Tuning an antibody Fv against glycine cleavage system H protein

The target is the glycine cleavage system H protein from Thermodesulfobacteriota: MKSNEELNLPESLRYTDEHVWVRMEGGEAVIGISDFAQDQLGEIAFVDLPAVGVRFDAGSDFGTVESLKSVNQLYMPIPGEVVAVNEELESTPTLVNVSPYGEGWMIRIRPDASAESLLDAAGYRALLGL

The starting antibody Fv has these variable domains: VH: QVQLQQSGPRLVRPSQTLSLTCAISGDSITTKLVYWSWIRQSPSRGLEWLGRTNGVDPKYNYYAVSVKSRITVNPDTSRNQFTLQLNSVTPEDTALYYCARLINGFFPPFLLDYWGQGTLVTVSS VL: QSALTQPASVSGSPGQSITISCTGTSSDVEYFRHVSWYQQHPDKAPKVLLYDVSKRPSGVSSRFSGSKSGNTASLTISGLQAEDQADYHCSSKGRFVTLVFGGGTKLTVL

Modelled complex:
């Protein structure tokens, strides 16, 4: 388990209260789970991601993440259409653990809304009690 | 064992401020993934969540829309307690008020696990 | 007008099973997830029975079970006992660690 000082919570991202991060990249958004979530889950064994082209409303289940400890639902942070999924997670799901904001990304979407209503890093730290 | 002990006046005049205190023993108000909430109950509205604090920074408090313009929840880390202030009360604010601990953990739990004893506050002239 | 709709009352006989419903019916209930159930006896504070739809805290009888389908969650009490006569409240998690309650259900054991 990481200490408060060891947790990486980039200031450039937006976060949900279900530990999903969003990075806006031009007209698209990249989505994954936070360093806090991967640390709490431990070693990720399986990630179930949607097909490209599927549309989700905010708050809908878009996938699951499974560790040795638990299976958790992944909730959509903003509405949009899936335009890419990280296929490397099928063979190497531990990329979520070692690089949650980089190689451990999960889906890329074309969003129907901005991420401005989500938590910034300070708000997410406050949610965690940091 | 966690205990929440409530205190404060039981009669408040219309237009005044309702002020209640919840003292925490057996836990710290700054515990991670733990929030401190106020809830009220009346025959006409049932249970109504009012708001919560993370115990550290009231800038990040959240409140129910119905009371958002009138409510403040203030943590006090030195006394290990938190307060409810509800301004400009009317007789419709007459209710049984509870404080409670809100767990928002990761695996999974989301629940109100410990409740104060309740304080019946009457708003009347 | 509660954000979650529950029947005002239900009744059952000792030994029977009953189910109490909780339906998300308001714009204030964004996602209807992380549903919890609370039991409240007269003149006492509510006590958690179930959280995250179906999970029981330590010390809660297995006679209490929960489920969810779409916008409706259910609390089932099997083998009704006289002490089960109480008010039952559902709640749902909202955004940013907020929550809403149902209107409550009075259970009478006949």
């Amino acid at each position: 388990m990481k200490s408060n000082e060891e947790l990486n919570l980039p200031e450039s991202l937006r976060y949900t209260d279900e530990h999903v991060w969003v990075r806006m990249e031009g007209g698209e958004a990249v989505i994954g789970i936070s360093d806090f979530a991967q640390d709490q889950l431990g070693e990720i064994a399986f990630v179930d991601l949607p097909a490209v082209g599927v549309r989700f409303d905010a708050g809908s289940d878009f996938g699951t993440v499974e560790s040795l400890k638990s299976v958790n639902q992944l909730y959509m942070p903003i509405p949009g259409e899936v335009v890419a999924v990280n296929e490397e997670l099928e063979s190497t799901p531990t990329l979520v653990n070692v690089s949650p904001y980089g190689e451990g990304w999960m889906i890329r979407i074309r969003p129907d809304a901005s991420a401005e209503s989500l938590l910034d890093a300070a708000g997410y730290r406050a949610l965690l009690g940091l | 064992q966690v205990q929440l002990q409530q205190s404060g006046p039981r009669l408040v005049r219309p237009s005044q401020t309702l002020s209640l205190t919840c003292a925490i023993s057996g836990d710290s108000i700054t515990t991670k993934l733990v929030y401190w909430s106020w809830i009220r109950q009346s025959p006409s509205r049932g249970l109504e969540w009012l708001g919560r604090t993370n115990g550290v920074d009231p800038k990040y408090n959240y409140y129910a829309v119905s009371v958002k313009s009138r409510i403040t929840v203030n943590p006090d880390t030195s006394r290990n307690q938190f307060t409810l202030q509800l301004n400009s009360v009317t007789p419709e604010d007459t209710a049984l008020y509870y404080c409670a601990r809100l767990i928002n953990g990761f695996f999974p739990p989301f629940l109100l696990d410990y409740w104060g004893q309740g304080t019946l506050v009457t708003v009347s002239s | 007008q509660s954000a979650l709709t529950q029947p005002a009352s239900v009744s059952g006989s000792p030994g029977q099973s009953i189910t109490i419903s909780c339906t998300g019916t308001s714009s204030d209930v964004e996602y209807f997830r992380h549903v919890s159930w609370y039991q409240q006896h007269p003149d006492k504070a509510p006590k958690v029975l179930l959280y995250d739809v179906s999970k029981r805290p330590s010390g809660v009888s297995s006679r209490f079970s929960g489920s969810k389908s779409g916008n409706t969650a259910s609390l089932t009490i099997s083998g009704l006992q006289a002490e089960d006569q109480a008010d039952y409240h559902c709640s749902s998690k909202g955004r940013f660690v907020t929550l809403v309650f149902g209107g409550g259900t009075k259970l009478t054991v006949l």

Residues are numbered sequentially along each chain, not by an antibody numbering scheme. All structures and binding outcomes here are computational estimates, and none has been measured.

The site has an acidic part and a largely nonpolar part. Target Asp17 and Glu18 lie in a loop facing the light chain, where light-chain His34 and Lys93 engage the glutamate. The heavy chain covers target His19 on a strand and a helical surface that includes target Phe36, Ala37, Gln40, Leu41, Leu127 and Leu128. It also reaches target Lys69 and Ser70. Each step below mutates the running best, which at first is the starting design.

1. Against the running best, the light-chain Tyr31 to Arg variant loses heavily on predicted affinity. The tyrosine, in CDR-L1, has no consistent contact with the target, and the mutant cannot be placed reliably, so contacts do not explain the loss. A residue with no obvious partner is not necessarily free to change. The starting design stays.

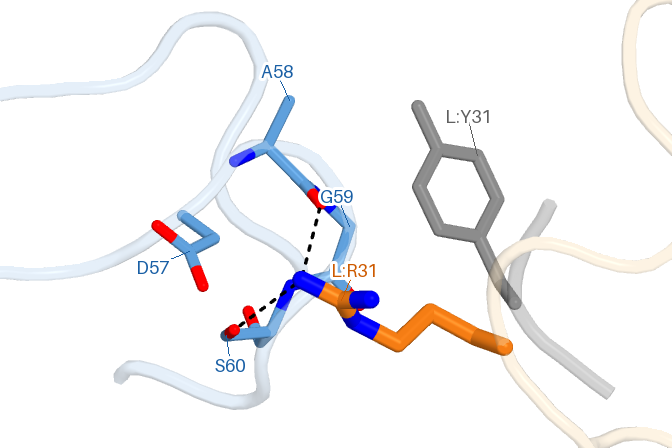
Light-chain Tyr31 to Arg near target Asp57, Ala58, Gly59 and Ser60, with the old side chain gray, the new one orange and target residues blue. Throughout, dashed lines are the polar contacts of just the one model drawn; the text follows the consensus of the predictions, so the two can differ.

2. With heavy-chain Phe106 to Tyr and light-chain His34 to Phe, the modelled grip on the target is far looser than before. Beforehand, the CDR-H3 phenylalanine rests against target His19, Phe36, Ala37, Gln40 and Leu41, and the CDR-L1 histidine hydrogen-bonds to target Glu18. The variant yields no trustworthy bound structure. Adding a hydroxyl at a mostly nonpolar patch could be costly, as could removing a partner for the acid, but this step cannot separate the two. Neither is kept.

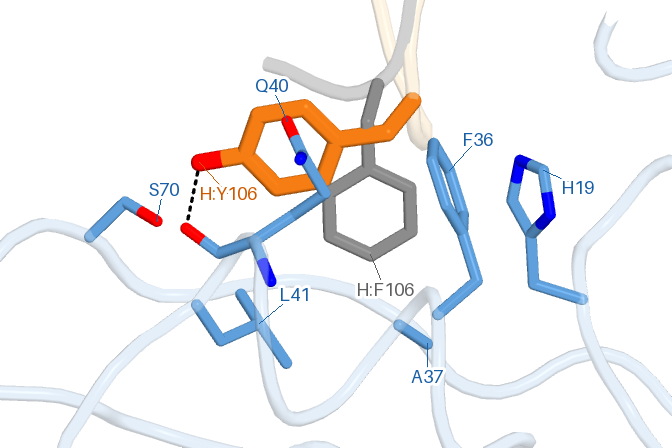
Heavy-chain Phe106 to Tyr among target His19, Phe36, Ala37, Gln40 and Leu41.

3. Changing light-chain Tyr31 to Arg together with light-chain Phe96 to Gly is predicted to hurt binding. The CDR-L3 phenylalanine lies against target Leu119, and its backbone hydrogen-bonds to target Asp17. Glycine removes the ring and may loosen the loop, but the variant's placement is too uncertain to tell. Since the arginine does badly alone, the loss cannot be pinned on the glycine. Both are dropped.

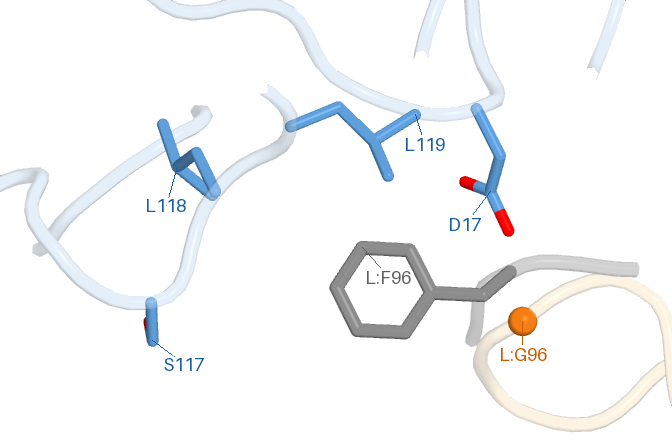
Light-chain Phe96 to Gly beside target Asp17, Ser117, Leu118 and Leu119.

4. In the calculation, light-chain Lys93 to Arg with light-chain Gly94 to Lys appears to be neutral for binding. In CDR-L3, the arginine preserves the salt bridge to target Glu18 and engages target Asp17 through both a salt bridge and a hydrogen bond to its backbone. Light-chain position 94 only grazes that aspartate, before and after, while light-chain Arg95 gains a hydrogen bond to target Ser117. The cost of taking polar groups out of water may offset the new bonds. The running best is unchanged.

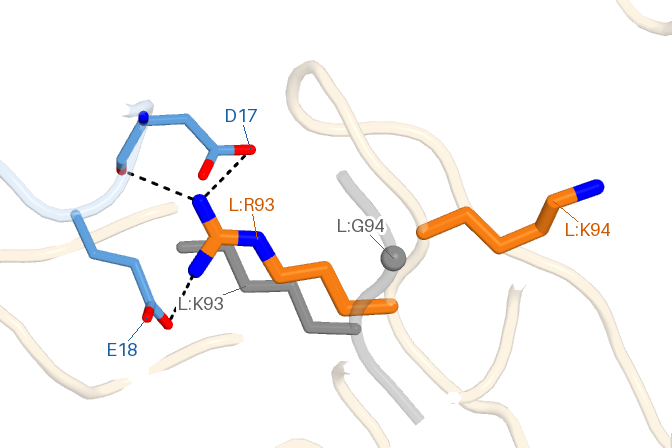
Light-chain Lys93 to Arg and Gly94 to Lys with target Asp17 and Glu18.

5. Against the running best, the heavy-chain Tyr60 to Leu variant roughly ties on predicted affinity. The CDR-H2 tyrosine spans target Ala122, Gly123 and Ala126 along a helix, whereas leucine reaches only the last of these. Hydrogen bonds from heavy-chain Lys32 to target Asn4 and from heavy-chain Asn54 to the backbone of target Ala126 also disappear, while light-chain Lys93 settles against target Glu18. The tie suggests that the lost contacts contribute little. Tyrosine stays.

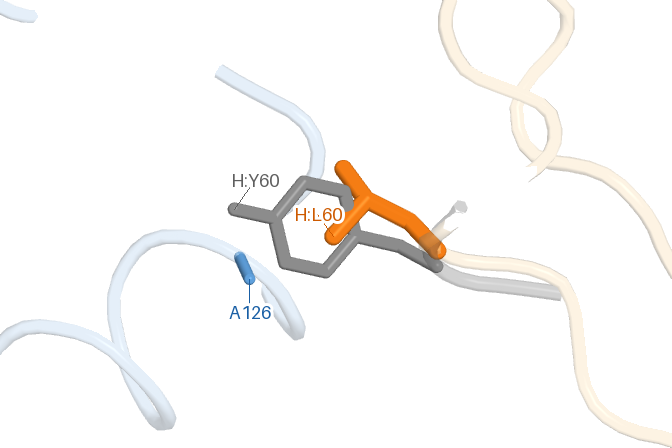
Heavy-chain Tyr60 to Leu beside target Ala126, with the old binder laid onto the new pose.

6. The heavy-chain Lys32 to Ser variant's computed grip is about as tight as before. The CDR-H1 lysine hydrogen-bonds to target Asn4 and leans on target Leu130, while the short serine bonds to the backbone of target Leu128 instead. This looks like an even trade, and the mutation is not carried forward.

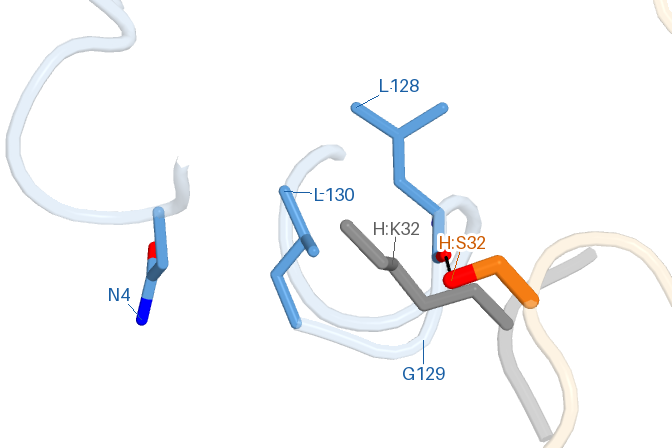
Heavy-chain Lys32 to Ser with target Asn4, Leu128, Gly129 and Leu130.

7. The light-chain His34 to Arg change is neutral for predicted binding. A salt bridge replaces the histidine's hydrogen bond and packing with target Glu18. Nearby, light-chain Arg33 gains a salt bridge to target Asp17, and light-chain Arg95 a hydrogen bond to target Ser117. As in step 4, more charge pairing at the acidic loop brings no clear advantage. Histidine is retained.

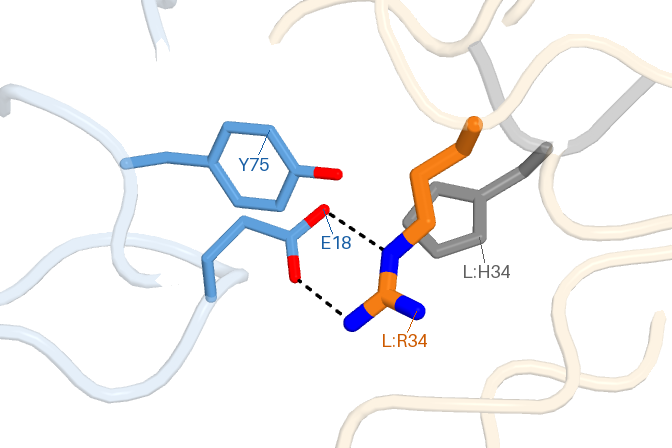
Light-chain His34 to Arg next to target Glu18 and Tyr75.

8. In the model, heavy-chain Asn104 to Tyr appears to boost binding greatly. The CDR-H3 asparagine hardly reaches target Asp17 and Leu127. Tyrosine lies against both, as well as target His19, and hydrogen-bonds to the aspartate's backbone. The backbone of heavy-chain Gly105 also gains a bond to target His19, although heavy-chain Lys32 and Asn54 lose their hydrogen bonds. The ring probably fills a gap between the acidic loop and the helical surface. This variant becomes the running best.

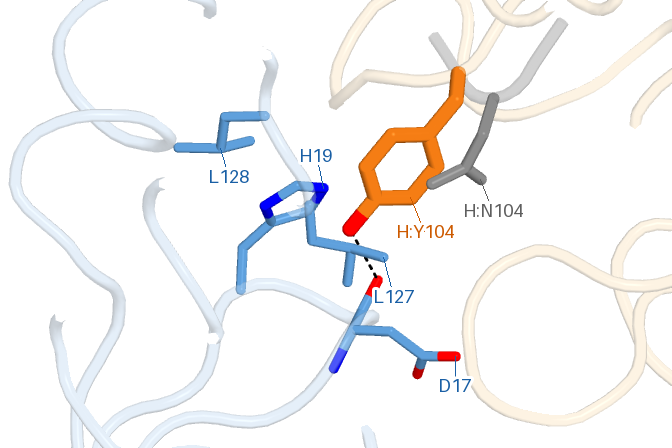
Heavy-chain Asn104 to Tyr among target Asp17, His19, Leu127 and Leu128.

9. Against the running best, the heavy-chain Arg52 to Phe variant loses on computed affinity. The CDR-H2 arginine merely brushes target Leu127, and phenylalanine finds no lasting contact. Heavy-chain Lys32 and Asn54 recover their hydrogen bonds, but heavy-chain Tyr104 and Gly105 let go of target His19, which heavy-chain Phe107 now touches. The arginine may act indirectly by positioning CDR-H3, and it stays.

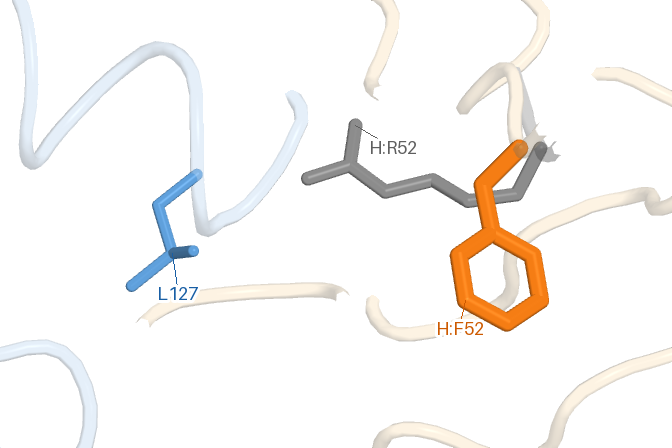
Heavy-chain Arg52 to Phe near target Leu127.

10. With heavy-chain Phe106 to Leu and heavy-chain Phe107 to Gln, the predicted grip is tighter than before. Leucine keeps the contacts with target His19, Ala37 and Gln40 and the backbone hydrogen bond to target Asn72. It picks up target Phe36 while giving up packing against target Leu41, Val65 and Asn72. Glutamine stays against target Lys69 and Ser70 and adds a hydrogen bond to the serine. An amide plausibly suits that polar spot better than a ring, though either mutation could account for the gain. Both enter the running best.

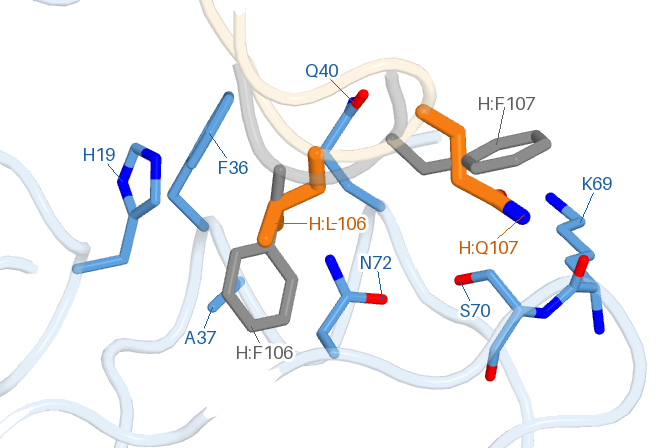
Heavy-chain Phe106 to Leu and Phe107 to Gln with target His19, Phe36, Ala37, Gln40, Lys69, Ser70 and Asn72.

11. Changing heavy-chain Leu33 to His along with light-chain His34 to Tyr badly hurts modelled binding. The CDR-H1 leucine sits against target Phe36 and Leu128, a greasy surface likely to suit histidine poorly. The original light-chain histidine bonds to target Glu18 and now also touches target Tyr75. No dependable pose emerges for the variant, and this step alone cannot apportion the loss. Both mutations are discarded.

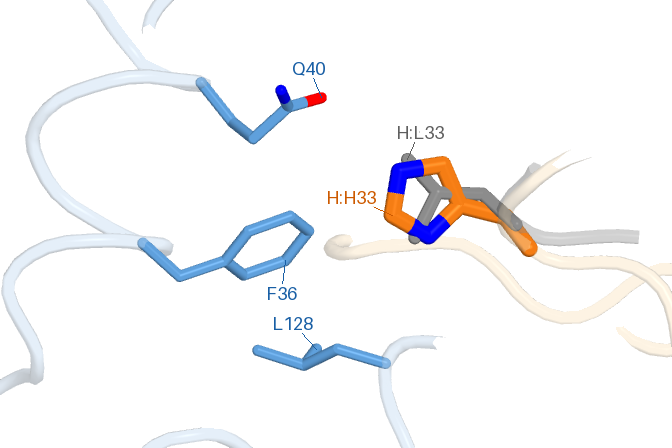
Heavy-chain Leu33 to His beside target Phe36, Gln40 and Leu128.

12. By the computed estimate, heavy-chain Tyr104 to Phe appears to compromise binding. The ring still meets target Asp17, His19 and Leu127, but without the hydroxyl it loses the hydrogen bond to the aspartate's backbone. A new contact between heavy-chain Leu106 and target Leu41 does not make up for it. So small a chemical change is good evidence that the hydroxyl matters, and tyrosine is kept.

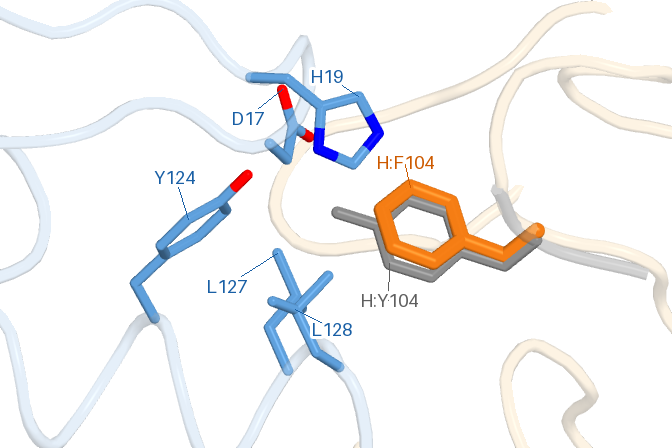
Heavy-chain Tyr104 to Phe among target Asp17, His19, Tyr124, Leu127 and Leu128.

13. Against the running best, the heavy-chain Gly105 to Met variant loses on expected affinity. The backbone hydrogen bond to target His19 vanishes, and methionine makes no stable contact in return. Heavy-chain Gln107 also stops packing against target Lys69 and Ser70. Glycine may permit a loop shape or a close approach that this side chain prevents, and it remains in place.

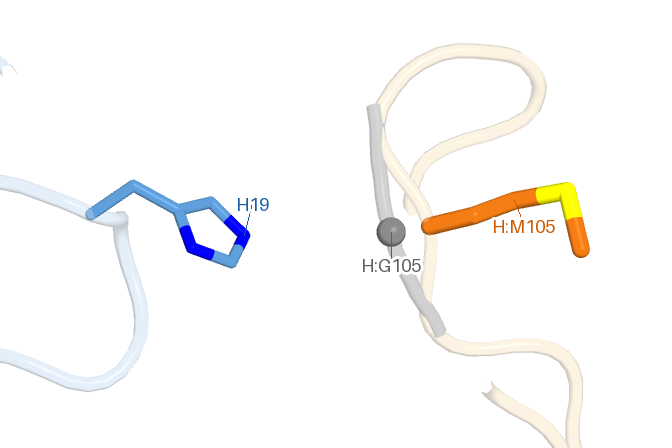
Heavy-chain Gly105 to Met next to target His19.

14. The light-chain His34 to Tyr variant's predicted grip is much looser than before. Tyrosine still hydrogen-bonds to target Glu18 but lacks the contact with target Tyr75. Although the heavy chain gains contacts elsewhere, its Tyr104 loses packing against target Asp17 and its Gly105 loses the bond to target His19. Since flexible arginine is tolerated here, the larger rigid ring may be disturbing the fit of CDR-H3. This mutation could by itself account for step 11, and it is rejected.

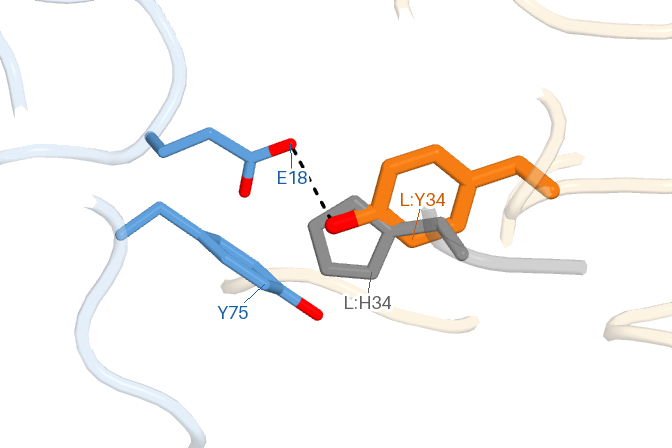
Light-chain His34 to Tyr with target Glu18 and Tyr75.

15. The heavy-chain Leu106 to His change severely hurts computed binding. Histidine touches target Ala37, Gln40, Leu41 and Asn72, but loses target His19 and Phe36 and the backbone hydrogen bond to target Asn72. Neighbouring heavy-chain Gln107 loses its packing too. A preference for nonpolar side chains here would fit the acceptance of phenylalanine and leucine, and is consistent with step 2. Leucine stays.

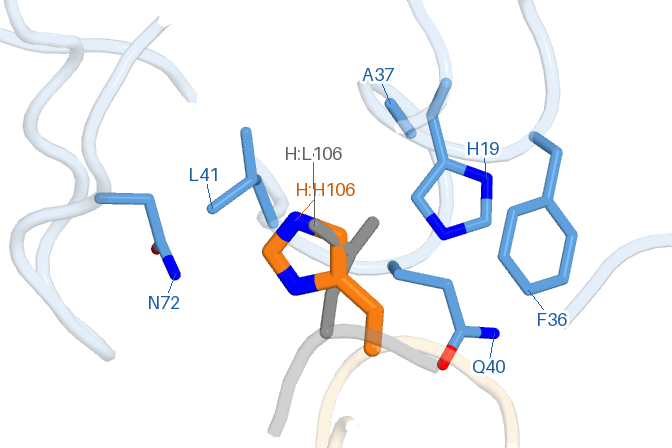
Heavy-chain Leu106 to His among target His19, Phe36, Ala37, Gln40, Leu41 and Asn72.

16. In the prediction, heavy-chain Tyr35 to Leu appears to boost binding. The CDR-H1 tyrosine hydrogen-bonds to the backbone of target Leu127, whereas leucine only skims that residue and target Ala126. Around it, heavy-chain Leu33 gains a backbone-to-backbone bond with target Leu128, heavy-chain Asn54 bonds to the backbone of target Ala126, and heavy-chain Tyr60 meets target Ala122. In exchange, heavy-chain Leu106 loses target His19 and Asn72, and heavy-chain Gln107 its packing against target Ser70. The smaller side chain may let its neighbours settle onto the helix. This variant becomes the running best.

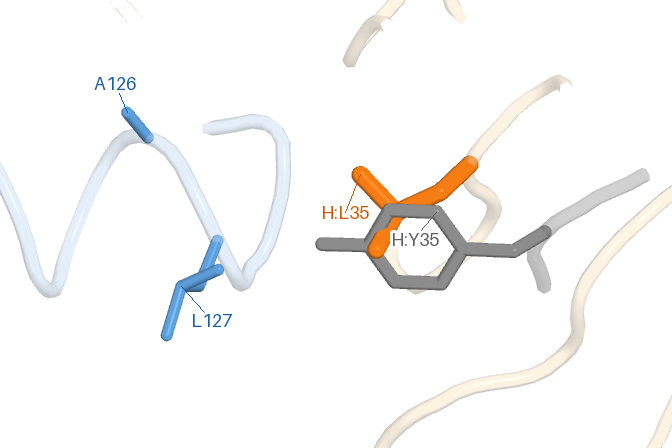
Heavy-chain Tyr35 to Leu beside target Ala126 and Leu127.

17. Against the running best, the variant with heavy-chain Lys32 to Val and heavy-chain Tyr104 to Leu loses heavily on predicted affinity. Valine preserves the lysine's contact with target Leu130. The tyrosine's hydrogen bond and its packing across target Asp17, His19, Leu127 and Leu128 shrink to a faint touch on target Leu127. Heavy-chain Gly105 and Gln107 lose their hydrogen bonds as well. The missing tyrosine is the likelier cause, though neither mutation is tested alone. Neither is kept.

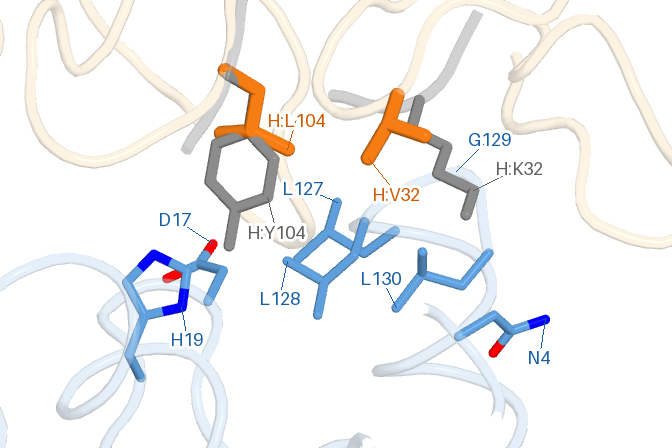
Heavy-chain Tyr104 to Leu and Lys32 to Val with target Asn4, Asp17, His19, Leu127, Leu128 and Leu130.

The best design overall carries heavy-chain Tyr35 to Leu, Asn104 to Tyr, Phe106 to Leu and Phe107 to Gln, with the light chain unchanged. It is predicted to bind far better than the start, and its interface is modelled with confidence.

Its sequence is: VH: QVQLQQSGPRLVRPSQTLSLTCAISGDSITTKLVLWSWIRQSPSRGLEWLGRTNGVDPKYNYYAVSVKSRITVNPDTSRNQFTLQLNSVTPEDTALYYCARLIYGLQPPFLLDYWGQGTLVTVSS VL: QSALTQPASVSGSPGQSITISCTGTSSDVEYFRHVSWYQQHPDKAPKVLLYDVSKRPSGVSSRFSGSKSGNTASLTISGLQAEDQADYHCSSKGRFVTLVFGGGTKLTVL

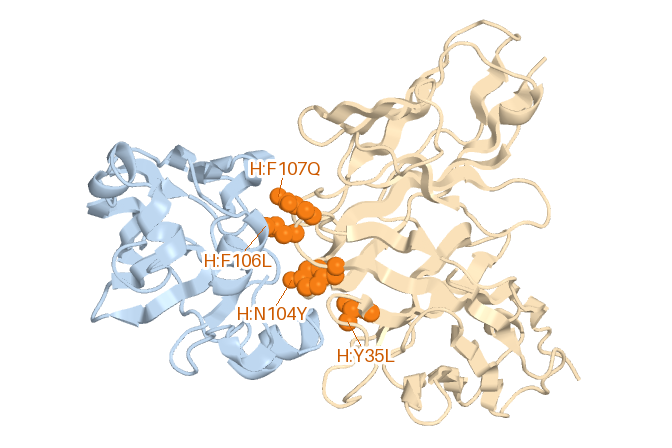
The whole final complex, with the target pale blue, the binder pale orange and the side chains that differ from the start as orange spheres.

Against this target, the predictions favor a CDR-H3 built around heavy-chain Tyr104, whose ring spans target Asp17, His19, Leu127 and Leu128 while its hydroxyl bonds to the target backbone. They favor glycine at heavy-chain 105, followed by nonpolar leucine near target Ala37 and Leu41 and polar glutamine at target Ser70, the last two supported as a pair. On the helical surface, the preferred design keeps heavy-chain Leu33 against target Phe36 and Leu128, and has leucine in place of tyrosine at heavy-chain 35.

At the acidic loop, the predictions favor keeping light-chain His34 and Lys93 as partners for target Glu18, with the backbones of light-chain Phe96 and Val97 holding target Asp17. Extra positive charge there brings no computed gain, nor do heavy-chain Lys32 to Ser and Tyr60 to Leu elsewhere. The predictions argue against tyrosine at light-chain 34, histidine at heavy-chain 106, methionine at heavy-chain 105 and loss of the hydroxyl at heavy-chain 104. They also call for care with light-chain Tyr31 and heavy-chain Arg52, where replacements lower predicted binding despite little direct contact beforehand.